The target was a bacterial HIT family protein: MKTFGNFDPRSIVAEDDLFTLIWDKYPVSPGHLLIVVKRPVARFQELTDNERSRLMHWMAWSTDHLYSTLQPKPDGINFGLNDGEAAGQTVGQLHFHMIPRYRGDAPDPRGGVRFVLPERARYW

The starting design was an 89-residue minibinder: MESLKLPGLSGEIAFSQILRNEALVQYAYAYALRELENAPPEALTPEERAFVRASLERFEDDGLPSPEVLRRLARIAARVQREAARRAQ

Structure prediction before any mutation:
Amino acid sequence: MKTFGNFDPRSIVAEDDLFTLIWDKYPVSPGHLLIVVKRPVARFQELTDNERSRLMHWMAWSTDHLYSTLQPKPDGINFGLNDGEAAGQTVGQLHFHMIPRYRGDAPDPRGGVRFVLPERARYW
Amino acid sequence: MESLKLPGLSGEIAFSQILRNEALVQYAYAYALRELENAPPEALTPEERAFVRASLERFEDDGLPSPEVLRRLARIAARVQREAARRAQ
């Protein structure tokens, strides 16, 4: 399984015994953040109850952190996980994406995460 | 004041603001390298091309740039942006 390896300490946003939060090396937007599980597991169903609870904590923490510390301030956030190769998982170590959004960063932001399948995303 | 236009943000962002914010450092670094990698050959001097090539190799090694490296990449990218904008008029 491909993992993240060692992180540059300057890219570490926060961490605890179960997760490391990092700035994505290939950010989609300013402040694109990953919540990475420390254990070498790939799939969401492999997370323990403690890990799932902590992931929710870090999602909430990250939301507050991004809105309170980024300048310019984000106007929204897309949350996501690529669970499995069919969903685009390329680094096998499980990592959750927090992608800040800024008004005007797309011509039409409707659909959001539906655009993982771009030809079927529109409902309008 | 030295500044750079970053995709998804309105207006230009001062280099000093970028350097104070690690999220902006990572975004600006990745963006500048991508832009300069794709720039027309005539947009860069030979010295600048060598510097960009070396920075791309360092980026592959997962290192963050020193402030000096990022500042130089950002200056080159900002110049290339402004020259491209003038030609598009």
């Amino acid at each position: 399984m491909k993992t993240f390896g060692n992180f540059d300490p300057r890219s570490i946003v926060a961490e605890d015994d179960l997760f490391t939060l990092i700035w994505d090396k290939y950010p989609v937007s300013p402040g694109h953040l990953l919540i990475v599980v420390k254990r070498p597991v790939a799939r969401f169903q492999e997370l323990t109850d403690n890990e799932r609870s902590r992931l929710m904590h870090w999602m909430a923490w990250s939301t507050d952190h991004l809105y309170s510390t980024l300048q310019p301030k984000p106007d929204g956030i897309n949350f996501g996980l690529n669970d499995g190769e069919a969903a685009g998982q390329t680094v096998g170590q499980l990592h959750f994406h927090m992608i800040p959004r800024y008004r005007g960063d797309a011509p039409d932001p409707r659909g959001g995460v539906r655009f993982v399948l771009p030809e079927r995303a529109r409902y309008w | 004041m030295e500044s750079l236009k970053l995709p998804g943000l309105s207006g230009e962002i001062a280099f000093s603001q970028i350097l104070r914010n690690e999220a902006l450092v990572q975004y600006a670094y990745a963006y500048a390298l991508r832009e300069l990698e794709n720039a027309p050959p005539e947009a860069l001097t030979p010295e600048e091309r060598a510097f960009v090539r070396a920075s791309l190799e360092r980026f592959e090694d997962d290192g963050l740039p020193s402030p000096e490296v990022l500042r130089r990449l950002a200056r080159i990218a900002a110049r290339v942006q402004r020259e491209a904008a003038r030609r598009a008029q």

The site centered on the target loop from K25 to P30, with strand residue W23 nearby. Binder helix 2 lay against this patch, and helix 3 met target K25 and Y26. Binder loops covered the flanks, with L9 reaching target P30, P72 and Y102, and L64 reaching target D8 and R10. All structures and binding outcomes here were computational estimates, and none was measured.

## Candidate 1: A23G, Y27W, F59L

Compared with the starting design, the binder carrying A23G, Y27W and F59L showed a predicted gain in affinity. In helix 2, W27 covered target P27, S29 and P30 as tyrosine had, and its broader ring plausibly suited the prolines better. G23 only grazed target W23, where alanine had rested. In helix 3, L59 stayed against target K25 and Y26 but lost a backbone hydrogen bond. No swap could be credited alone, and all three entered the parent sequence, the best design so far.

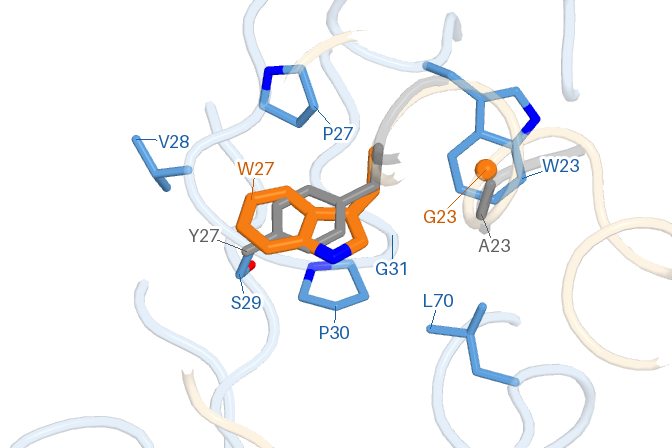
Y27W and A23G near target W23, P27, S29 and P30, with old side chains gray, new ones orange and target residues blue. Each close-up shows one of several predicted models, with close polar atoms joined by dashes; a bond that most other predictions lack is treated as absent in the text.

## Candidate 2: G8S, G63F, L64I

The G8S, G63F, L64I variant was predicted to bind the target less favorably than the parent sequence. These loop positions hardly changed their contacts, although binder Q17 lost a hydrogen bond to target Q71 and binder Q26 came off target W23. Replacing two glycines may have restricted useful loop shapes.

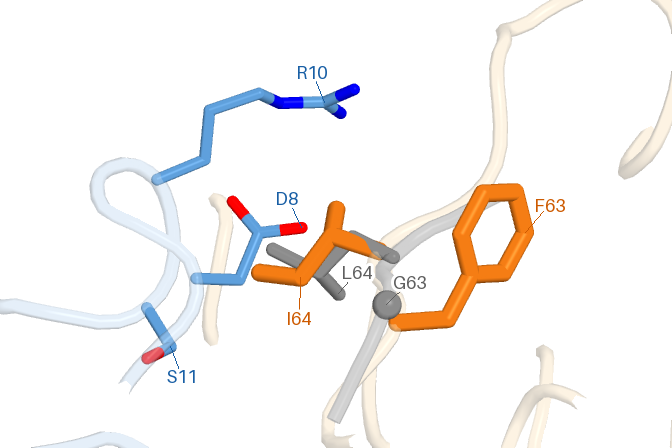
L64I and G63F beside target D8, R10 and S11.

## Candidate 3: L64N

L64N was flagged by the prediction as probably looser than the parent sequence. Asparagine hydrogen-bonded to target S11, but gave up leucine's packing there and the backbone bond to target D8. The new polar contact apparently did not repay those losses.

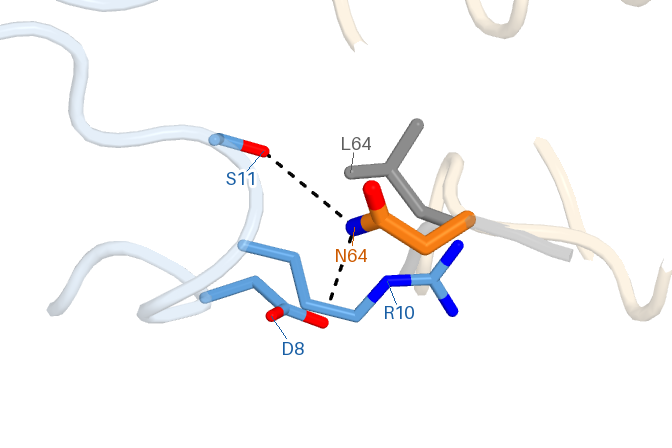
L64N beside target D8, R10 and S11.

## Candidate 4: A30F

Against this target, A30F was computed to be favorable. Alanine in helix 2 had reached only target P27, whereas phenylalanine lay against both Y26 and P27. An aromatic ring is a natural partner for tyrosine and proline, and the extra coverage probably outweighed losses elsewhere, including binder L64's backbone bond to target R10. A30F was carried forward.

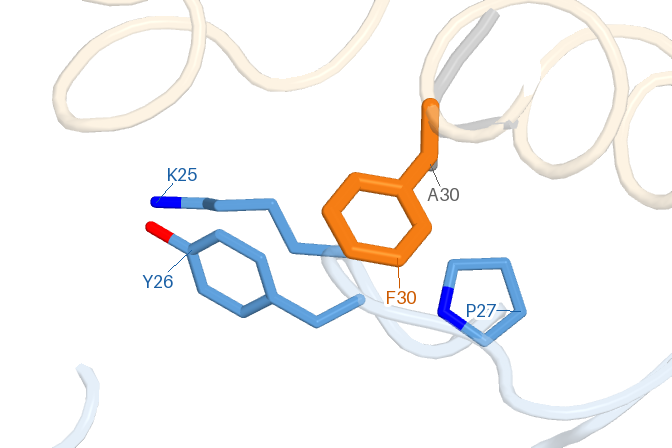
A30F with target K25, Y26 and P27.

## Candidate 5: F30M, E60Q, P65E

F30M, E60Q and P65E together appeared strongly detrimental to predicted binding. The binder could not be placed reliably, leaving no new contacts to interpret. The swaps had removed the ring beside target Y26 and P27, the charge of a glutamate bonded to Y26, and a loop proline whose backbone held target R10.

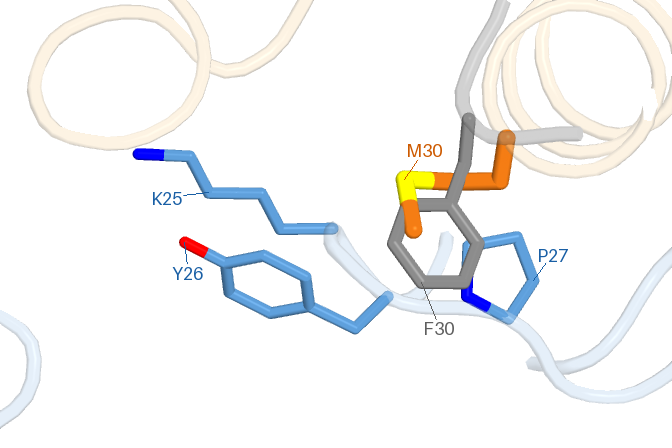
F30M with target K25, Y26 and P27.

## Candidate 6: L24I, Y31M, L59F

According to the structural model, L24I, Y31M and L59F increased binding. In helix 2, I24 kept target P30 and added L70, a good match for an aliphatic side chain. M31 brushed target P27, whereas tyrosine had made no lasting contact. F59 restored the starting residue, with the same partners as leucine. Better nonpolar fit was a plausible cause, though no swap was isolated. All three joined the parent sequence.

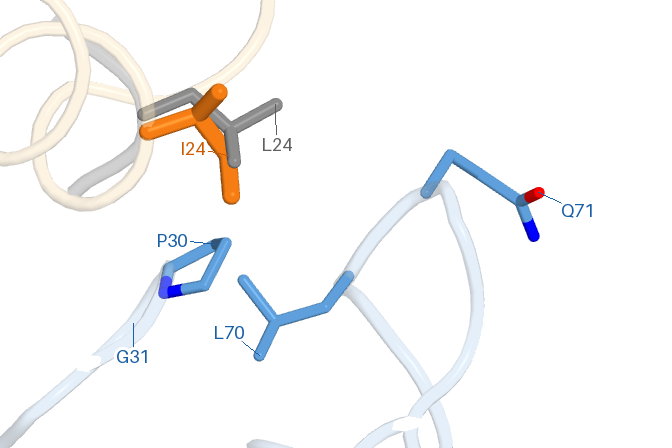
L24I near target P30, G31, L70 and Q71.

## Candidate 7: V25Y, W27R, E60D

Relative to the parent sequence, the binder carrying V25Y, W27R and E60D showed a large predicted loss of affinity. No dependable complex emerged. Arginine put a charge where tryptophan had covered target P27 and P30, a likely mismatch, but the bulkier Y25 near target R10 or the shortened acid could also have contributed.

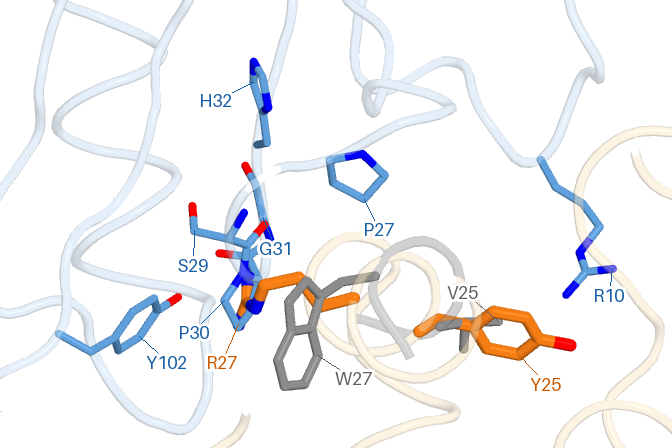
W27R and V25Y laid onto the parent's pose, near target R10, P27, S29 and P30.

## Candidate 8: E22Q, F30I, F59Y

In simulations, the E22Q, F30I, F59Y variant was predicted to bind far less favorably than the parent sequence. Neutral Q22 still touched target R10 but lost glutamate's salt bridge, and I30 fell away from target Y26 and P27. Binder Q26 also left target K25 and P27 for other partners. Y59 added a hydrogen bond to the target K25 backbone, seemingly too little to offset the disturbance along helix 2.

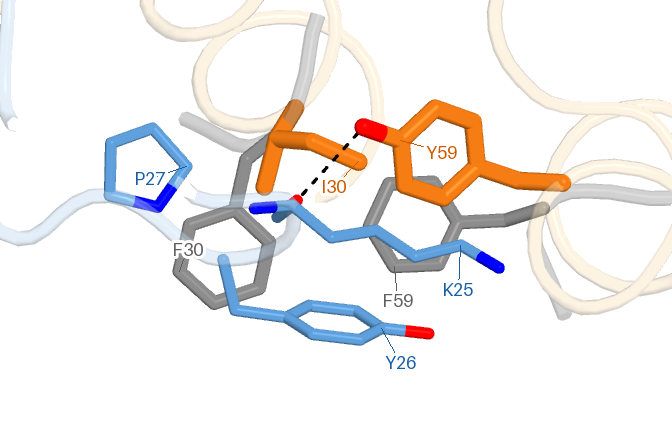
F59Y and F30I around target K25, Y26 and P27.

## Candidate 9: G23D, F59Y, E60D

The model flagged G23D, F59Y and E60D as probably much looser than the parent sequence. Y59 and D60 added hydrogen bonds to target K25 and Y26, respectively, while D23 found no stable partner. Binder E22 lost its salt bridge to target R10, and binder I24 left target P30. A charge where glycine had skimmed target W23 may have shifted helix 2.

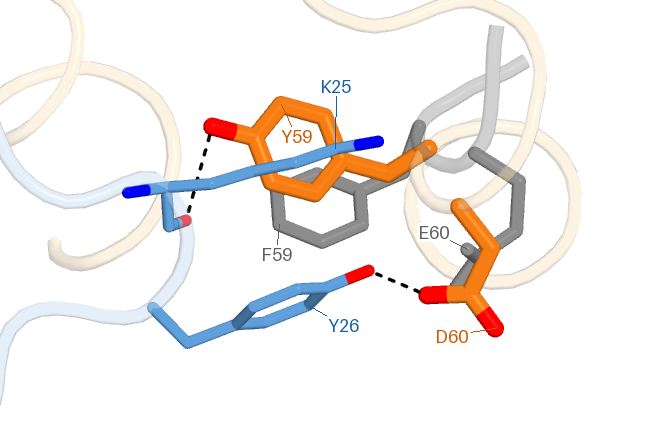
F59Y and E60D next to target K25 and Y26.

## Candidate 10: L9I, G23F, Q26M

The computed verdict on L9I, G23F and Q26M was strongly unfavorable. The binder's placement was too uncertain to read. Judging from the parent, phenylalanine may have crowded target W23, and methionine could not have reproduced glutamine's hydrogen bond to the target K25 backbone.

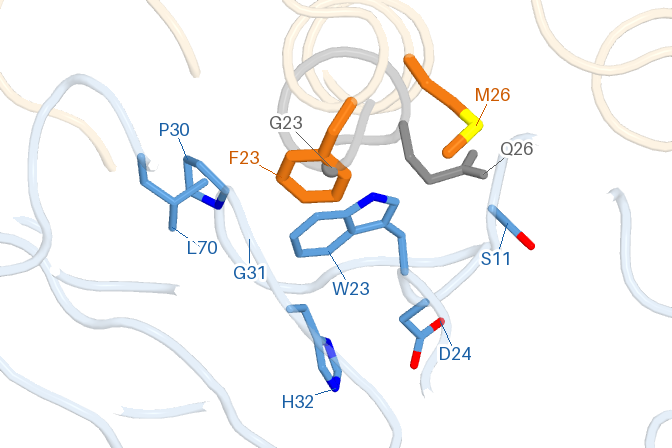
G23F and Q26M near target W23, D24, P30 and G31.

## Candidate 11: G8I, L9F, Q26N

G8I, L9F and Q26N appeared detrimental to modelled binding. In the binder loop, I8 gained packing against target S29, P30, Y102 and D105, while F9 kept leucine's partners. However, the shorter N26 bonded to the backbone of target D24 instead of K25, and binder E22 lost target R10. Extra loop contact apparently could not compensate for these changes on helix 2.

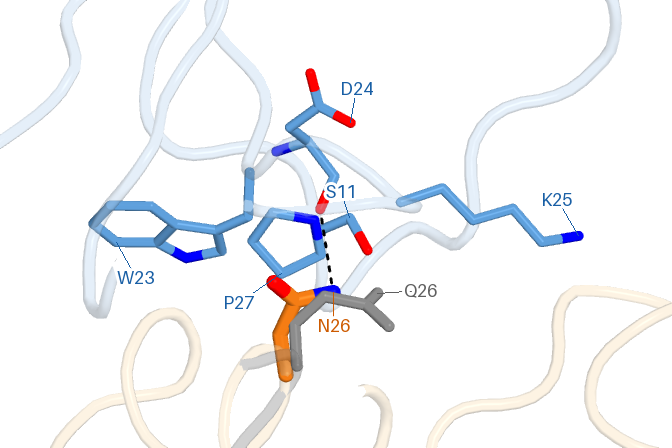
Q26N among target W23, D24, K25 and P27.

## Candidate 12: N21Q, M31F, L64W

In the structural model, N21Q, M31F and L64W decreased binding. Q21 gained a hydrogen bond to the target Q71 backbone, and F31 lost methionine's light touch on target P27. W64 spread across target D8, R10, S11 and W23, but the backbone bonds from binder positions 64 and 65 disappeared, as did the E22 salt bridge. The large ring may have displaced the polar contacts around target R10.

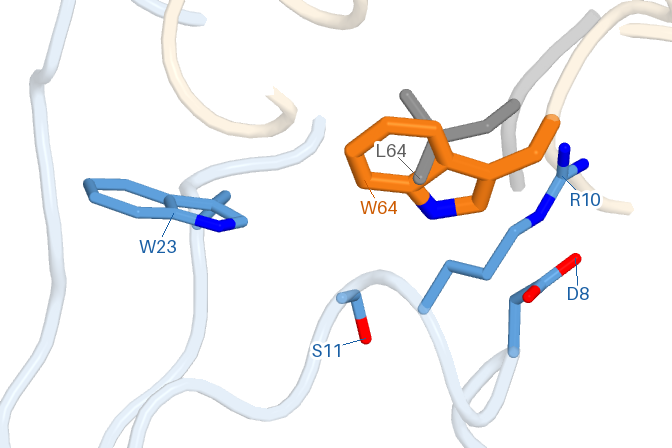
L64W with target D8, R10, S11 and W23.

## Candidate 13: E60F, G63K, L64Y

Compared with the parent sequence, the binder carrying E60F, G63K and L64Y showed a steep drop in predicted affinity. No trustworthy arrangement was found, so the cause stayed unclear. In the parent, this stretch had held target K25, D8 and R10 through its backbone, which three larger side chains might have distorted.

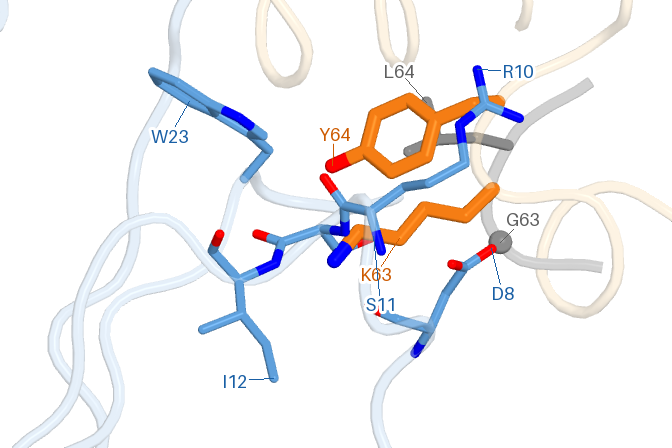
L64Y and G63K overlaid on the parent's pose, beside target D8, R10, S11 and W23.

## Candidate 14: F30I

The F30I variant was computed to bind the target less favorably than the parent sequence. Isoleucine still met target Y26 and P27, and binder N21 gained contact with target W23, so the contacts alone did not explain the loss. A flat ring probably fitted here better than a β-branched side chain, which is also less comfortable in a helix.

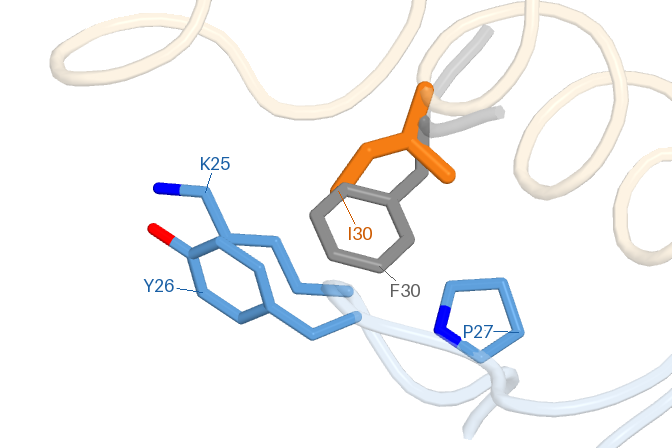
F30I beside target K25, Y26 and P27.

## Candidate 15: N21Y, V25E, Q26N

The prediction flagged the binder with N21Y, V25E and Q26N as probably much looser than the parent sequence. The model settled on no convincing complex. Binder N21 and V25 had made only glancing contacts, while Q26 had bonded to the target K25 backbone. Shortening it was suspect, as in candidate 11, but again not isolated.

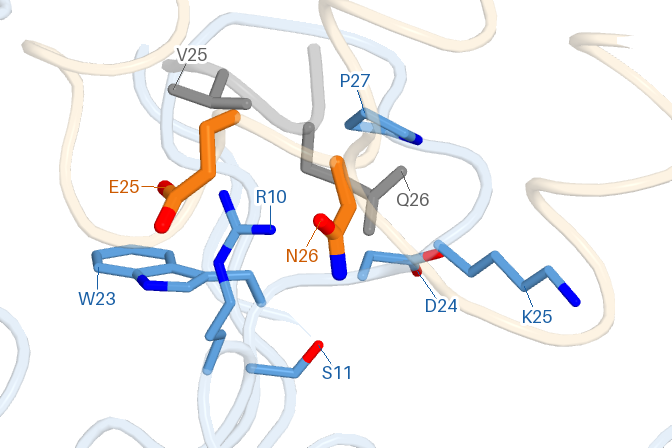
Q26N and V25E placed on the parent's pose, near target R10, W23, K25 and P27.

## Candidate 16: L9V, W27L, F59Q

For this target, L9V, W27L and F59Q were computed to be highly unfavorable. The new contacts could not be established. All three swaps shrank side chains that had covered target prolines or tyrosines, and two removed aromatic rings, so lost nonpolar coverage was a reasonable guess.

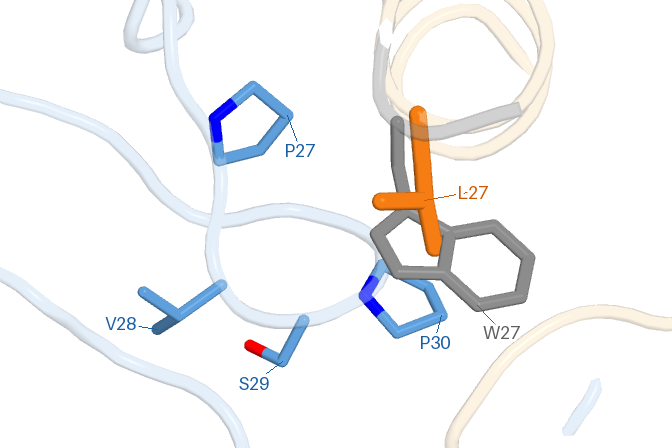
W27L along target P27, V28, S29 and P30.

## Candidate 17: G23V, E60Q, P65M

G23V, E60Q and P65M appeared severely detrimental to predicted binding. With no reliable bound structure, any explanation was tentative. Valine added bulk near target W23, and losing proline may have loosened the binder backbone that bonded to target R10.

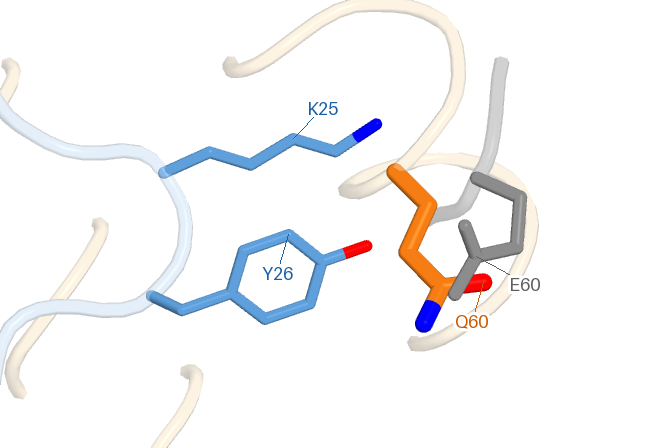
E60Q superimposed on the parent's pose, beside target K25 and Y26.

## What the predictions favored

Candidate 6 was the best overall, with far better predicted binding than the start. It carried A23G, L24I, Y27W, A30F and Y31M: MESLKLPGLSGEIAFSQILRNEGIVQWAYFMALRELENAPPEALTPEERAFVRASLERFEDDGLPSPEVLRRLARIAARVQREAARRAQ

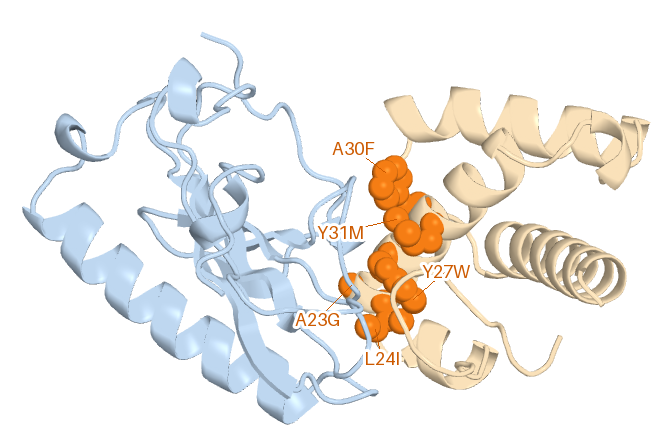
The final complex, with the target pale blue, the binder pale orange and side chains that differ from the start as orange spheres.

The predictions favored aromatic and aliphatic cover over the target's K25 to P30 loop. That meant binder W27 across target P27 and P30, binder F30 against target Y26 and P27, and nonpolar L9 and I24 around target P30. The evidence was cleanest at binder position 30, where phenylalanine beat both alanine and isoleucine in single swaps. At position 59, phenylalanine and leucine each appeared in improved designs, while tyrosine and glutamine appeared only in poorer combinations.

The preferred polar contacts were an acid at binder position 22 for target R10, glutamine at 26 for the target K25 backbone, and backbone bonds from binder E60, L64 and P65. Leucine beat asparagine at 64 in a direct comparison.

The predictions argued against bulk or charge at binder position 23, losing the ring at 27, and replacing Q26, E60, G63 or P65, although those warnings all came from combined swaps. Added contacts generally did not improve predicted binding when they cost the salt bridge to target R10 or the fit along the central target loop.